# Shaping a two-helix minibinder against a peptidase M23 domain

The target is a peptidase M23 domain-containing protein, possibly just one domain of it: MKVWPVPDSYSKEIPKNGQIGSFWEDRGDRRHCGVDIHAPDGAEVVAIDGGKVIDFGVFTSPEMHPYWRKTYYIIIKTSQNILFKYGELKEVYINVGEFVETGQPIGRVGTVISEKDVTYKDPYFVRELAEKGSMCMLHLEVYKAPVTAVHPYLAGSFFGEHLPESLIDPSLFLNGISKKGNGNGDNQ

The starting binder has 64 residues: SEEREKLKAEARELIKSYQKEAQALNEERSEASPEEKEAVAKKISKLQASFMARRFDLMYLIKQ

Predicted structure:
């Protein structure tokens, strides 16, 4: 059984289609490749489904852009060849090559945007996030392996016109969790 | 305008160049030894920073 990845998130619902932080959200010159799950800074992230940690790296950093804080990503590959990419982590507990269980703590989210470094030249959605203080979240992407080509991608944004074939809408996994959790005692 | 269309063409070429270079560096990263991965990660960050800087400038100019 899969689990919700941020136990202390403000909501146990992902953004709906067309909302800020939703899957494939149109951001003018780019598309959002995953879903954003807002939570307090330092909120713990757990594995949605067990698997092998196959990658770890820098997701954002001030070297990439002045308004970014340094955050990391990890990718966990399930036995069914689903890749869960957990981005915007300030802390990661696990190493590449390790196996994790469903619900195992894997890291903590962090604030991704340095508000003081956002300028009028920056994209609208960045300025909105900074203005509203909505800058701490888990960024979750889901892929079906194998992922054989690098698309025009950077830090959770896709700059091409077409949905990559391997990219999956995370709601297919996360909405099932919410529905199943609600159905055990409350939906007779 | 002709200037706006020229800027849009440059933005398309920037994406094509980025895609090609990013693909090559990701392949290098996948083949890198543990000792080499940090150096390759720095190359990737440099490419990403260059892309972000020019992309943001182009998008700003196109909206003028």

The site is built mostly from target loops. The binder's first helix runs past target residues 150 to 153 and reaches D55, F56 and Y73 on the strands. Its second helix faces target L154 and F159, along with the loops around D29, H65 and P123.

Nothing here is measured: every structure and every effect on binding is a computer prediction. Each design is compared with the parent sequence, meaning the best one up to that point.

## The strands and the loop around P152

What does R29I do? Binder R29 forms a salt bridge with target D55 and hydrogen bonds to target Y73 and the backbone of target F56. The design is predicted to bind much more weakly, and the parent stays. No reliable pose emerges, probably because isoleucine offers neither the charge nor the hydrogen-bond donors this polar patch accepts.

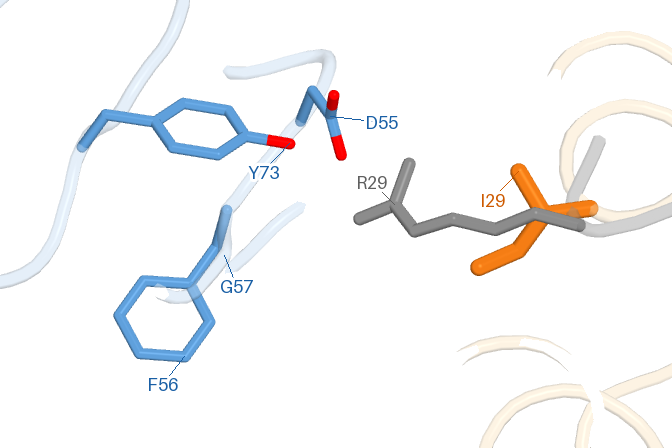
R29I beside target D55, F56, G57 and Y73, with the old side chain gray, the new one orange and target residues blue. Each close-up shows one of several predicted models, with close polar atoms joined by dashes; a bond that most other predictions lack is treated as absent in the text.

How does F51A fare? Binder F51 lies against target L154 and F159. The predicted effect is strongly negative, so phenylalanine remains. The binder cannot be placed with confidence, and the likely cause is that a methyl group leaves bare the hydrophobic surface the ring covered.

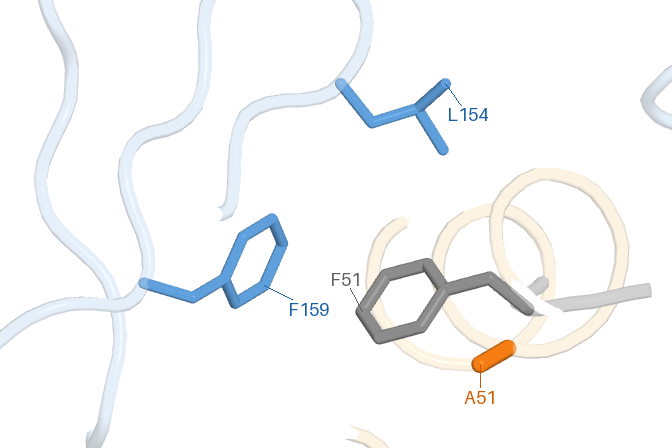
F51A with target L154 and F159.

What about Y18I? Binder Y18 rests on target P152 and hydrogen bonds to the backbone of Y153. This substitution is expected to hurt badly and is dropped. The pose becomes uncertain, plausibly because isoleucine has neither tyrosine's reach nor its hydroxyl.

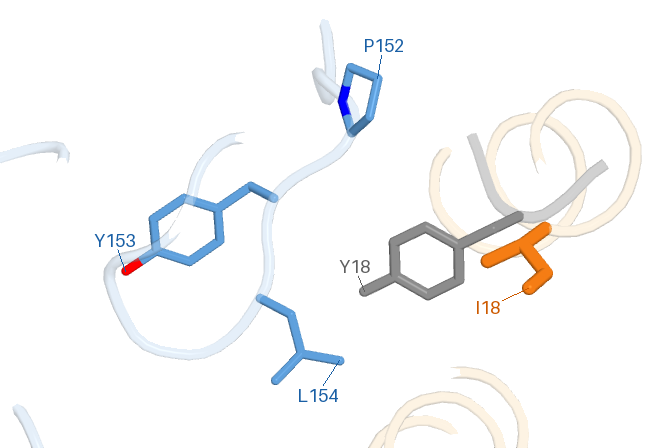
Y18I, laid onto the parent's pose, with target P152, Y153 and L154.

What happens with Q23I? Binder Q23 leans on target V150. The design is predicted to bind more tightly and becomes the parent sequence. I23 sits against target H151 instead, where its hydrocarbon may make a better partner for the ring than an amide would.

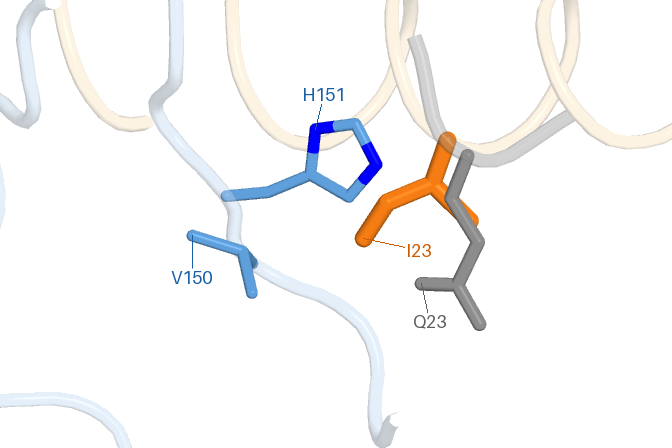
Q23I with target V150 and H151.

## The loops around H65 and D122

How does the site take F56Q? The ring of binder F56 contacts target R30, H65, Y67 and P123. The predicted effect is strongly positive, and the substitution is carried forward. Q56 hydrogen bonds to target H65 and D122 and nestles against K121 and D122. This corner is rich in polar groups, which an amide can probably satisfy better than a phenyl ring.

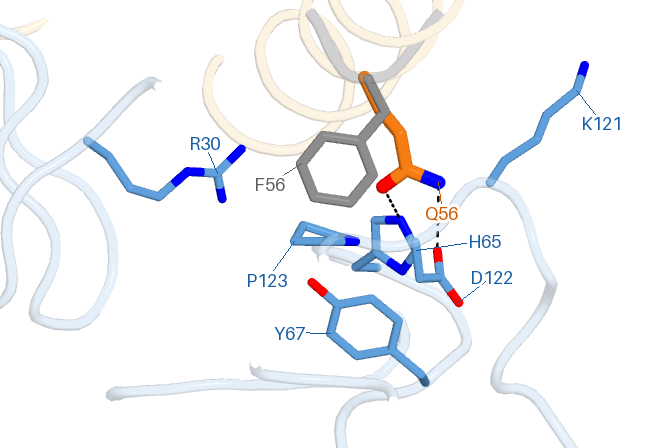
F56Q among target R30, H65, Y67, K121, D122 and P123.

## Along H151

What comes of Q19N? In the current parent, binder Q19 touches target H151 and P152. The design is predicted to bind more weakly and is set aside. Asparagine, one carbon shorter, reaches only H151, suggesting that length matters here. Farther away, binder Q56 loses its contact with target K121 and its bond to D122, and binder Y60 leaves target Y120.

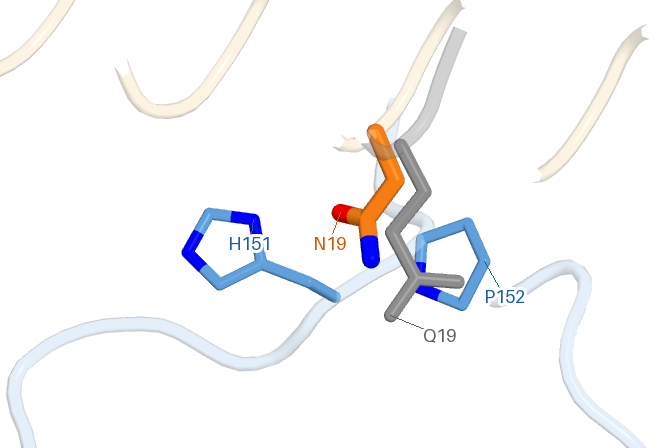
Q19N with target H151 and P152.

And A22S? Binder A22 only grazes target H151. Predicted binding is about the same, so alanine stays. Serine makes equally slight contact, and its hydroxyl apparently finds nothing useful to do.

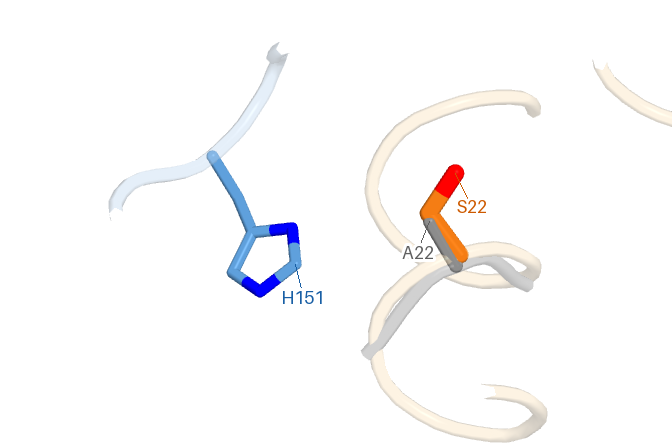
A22S next to target H151.

## Along the second helix

What do D57Q and Y60D do together? Binder D57 just brushes target K121, while Y60 lies on Y120 and K121. The pair is expected to hurt greatly and is not kept. Neither new residue holds a steady contact, and binder Q56 again loses K121 and its bond to D122. Removing the tyrosine's broad surface is a plausible cause, though the two substitutions cannot be separated.

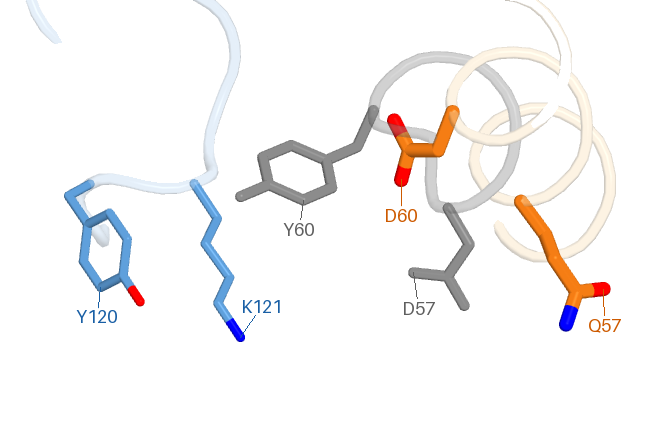
D57Q and Y60D with target Y120 and K121.

How about A49F with F51Y? Binder A49 sits against target M64, and F51 covers L154 and F159. This design is predicted to bind far more weakly, leaving the parent in place. It has no dependable pose. A ring at 49 might crowd M64, or a hydroxyl at 51 might suit its greasy surroundings poorly, and either could be responsible.

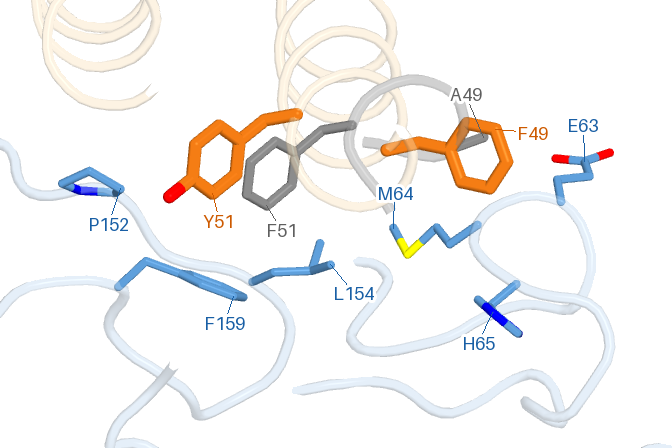
A49F and F51Y with target E63, M64, H65, P152, L154 and F159.

What follows from S45T and Q48A? Binder S45 has a glancing contact with target M64, and Q48 presses on M64 and L154. The predicted effect is positive, and both enter the parent sequence. T45 meets target E63, while A48 keeps both of glutamine's partners. Elsewhere, binder R29 regains its bond to target Y73, and binder Q56 lets go of target K121 and D122 while gaining hydrogen bonds to R30 and Y67. The helix may settle more comfortably with a small residue at 48, but neither substitution can claim the credit alone.

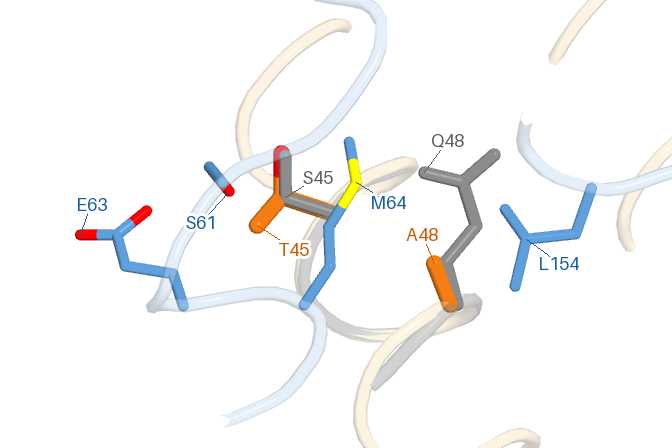
S45T and Q48A with target S61, E63, M64 and L154.

What is the effect of K43R? Binder K43 has no lasting contact with the target. Predicted binding hardly moves, and lysine is retained. Arginine finds no partner either, as one might expect of a like-for-like swap away from the interface. The bond from binder R29 to target Y73 disappears at no evident cost.

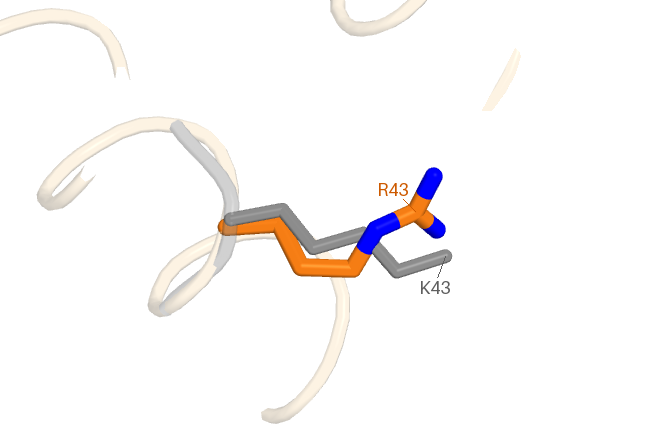
K43R, with no target residue close enough to be drawn.

## Back to H151 and Y153

What does I23R bring? Binder I23 rests on target H151. The predicted effect is neutral, so isoleucine stays. Arginine lies on the same ring, perhaps using its hydrocarbon stem, so the position does not seem to demand a purely hydrophobic residue. Binder R29 again loses its bond to target Y73.

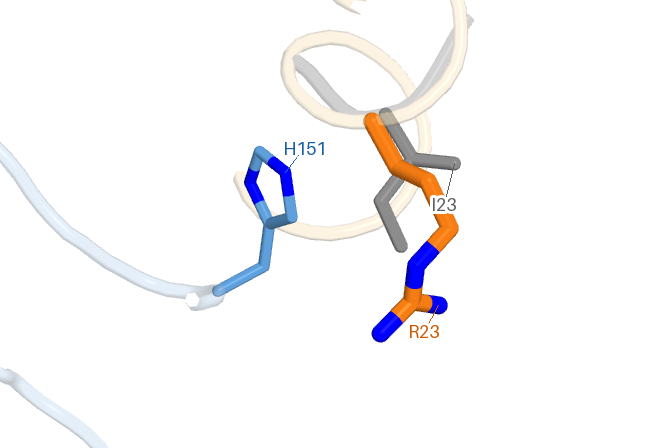
I23R with target H151.

How do Y18W and R29A fare as a pair? Binder Y18 bonds to the backbone of target Y153, and R29 engages target D55, F56 and Y73. The design is predicted to bind much more weakly and is discarded. W18 spreads over target P152, Y153, L154 and F159 but lacks the backbone bond, while A29 makes no steady contact. Binder N26 also loses target H151, binder F51 loses L154, and binder Q56 changes partners. The added packing seems not to repay the lost polar bonds, though the blame cannot be divided.

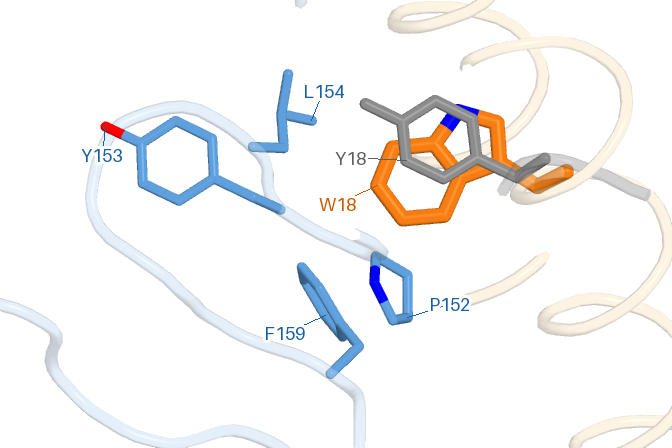
Y18W with target P152, Y153, L154 and F159.

What about Y18R with A22L? Binder Y18 supplies that same bond to target Y153, and A22 skims H151. The predicted effect is sharply negative, and the parent stands. No convincing pose is found. Losing tyrosine's precise fit would agree with the earlier designs at 18, but leucine could also be too bulky beside H151.

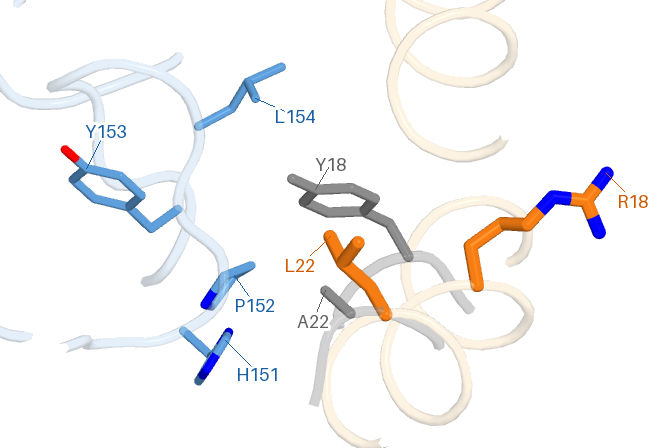
Y18R and A22L, laid onto the parent's pose, with target H151, P152, Y153 and L154.

What does Q19M change? Binder Q19 spans target H151 and P152. Binding is predicted to stay about level, and glutamine remains. Methionine reaches both residues, which, set beside the asparagine result, suggests that length counts for more than the amide. Binder R55 gains contact with target F159, while binder N26 loses H151.

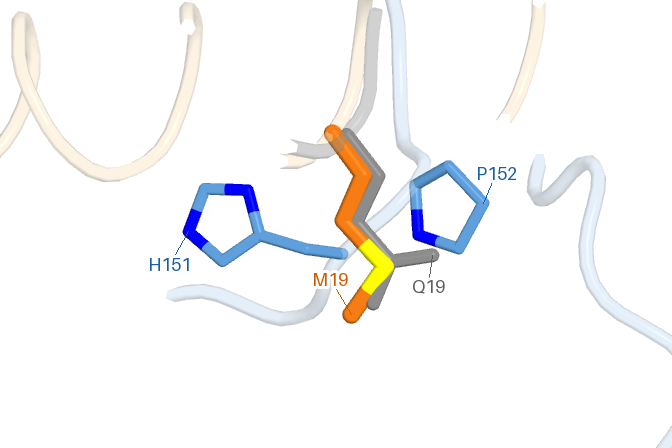
Q19M with target H151 and P152.

## Beside target D29

What happens with M59Y? Binder M59 lies against target D29. The substitution is expected neither to help nor to hurt, and is not adopted. Tyrosine keeps D29 and adds target P123, and binder R55 picks up target F159. The contacts do not explain why this extra packing brings no gain.

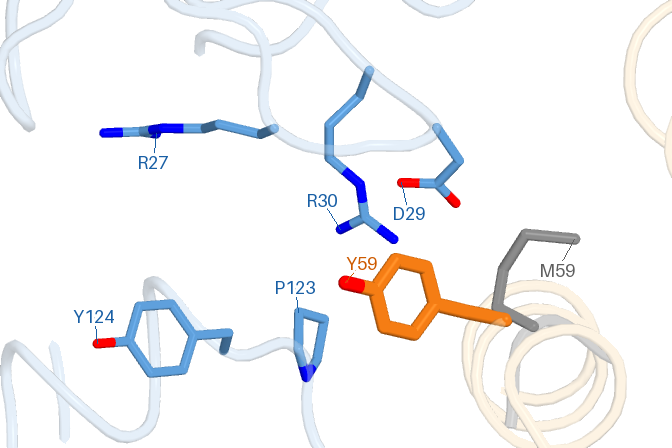
M59Y with target R27, D29, R30, P123 and Y124.

## The whole interface

The best design carries Q23I, S45T, Q48A and F56Q. It has a confidently modelled interface and is predicted to bind much more tightly than the starting binder.

Its sequence is: SEEREKLKAEARELIKSYQKEAIALNEERSEASPEEKEAVAKKITKLAASFMARRQDLMYLIKQ

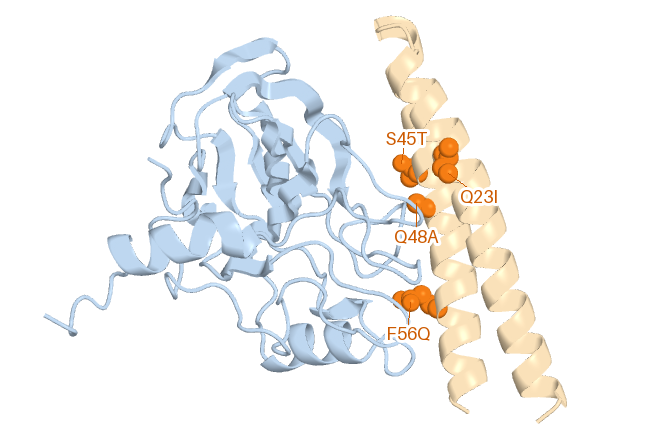
The final complex, with the target pale blue, the binder pale orange and side chains that differ from the start as orange spheres.

On the first helix, the predictions favor arginine at binder position 29, facing target D55, and tyrosine at 18, bonding to the backbone of target Y153. Position 19 appears to need enough length to span target H151 and P152. Isoleucine or arginine serves at 23, against H151.

On the second helix, they favor phenylalanine at 51 over target L154 and F159, polar glutamine at 56 among the target loops, and threonine at 45 paired with alanine at 48. Alanine at 49 and tyrosine at 60 are worth keeping, although each was changed only as part of a pair. Binder I15, N26, M52 and R55 also contact the target but were never varied.

The predictions argue against replacing binder Y18, R29 or F51, shortening position 19, or returning a phenyl ring to 56. Extra contact alone, as at 59, is no promise of tighter predicted binding.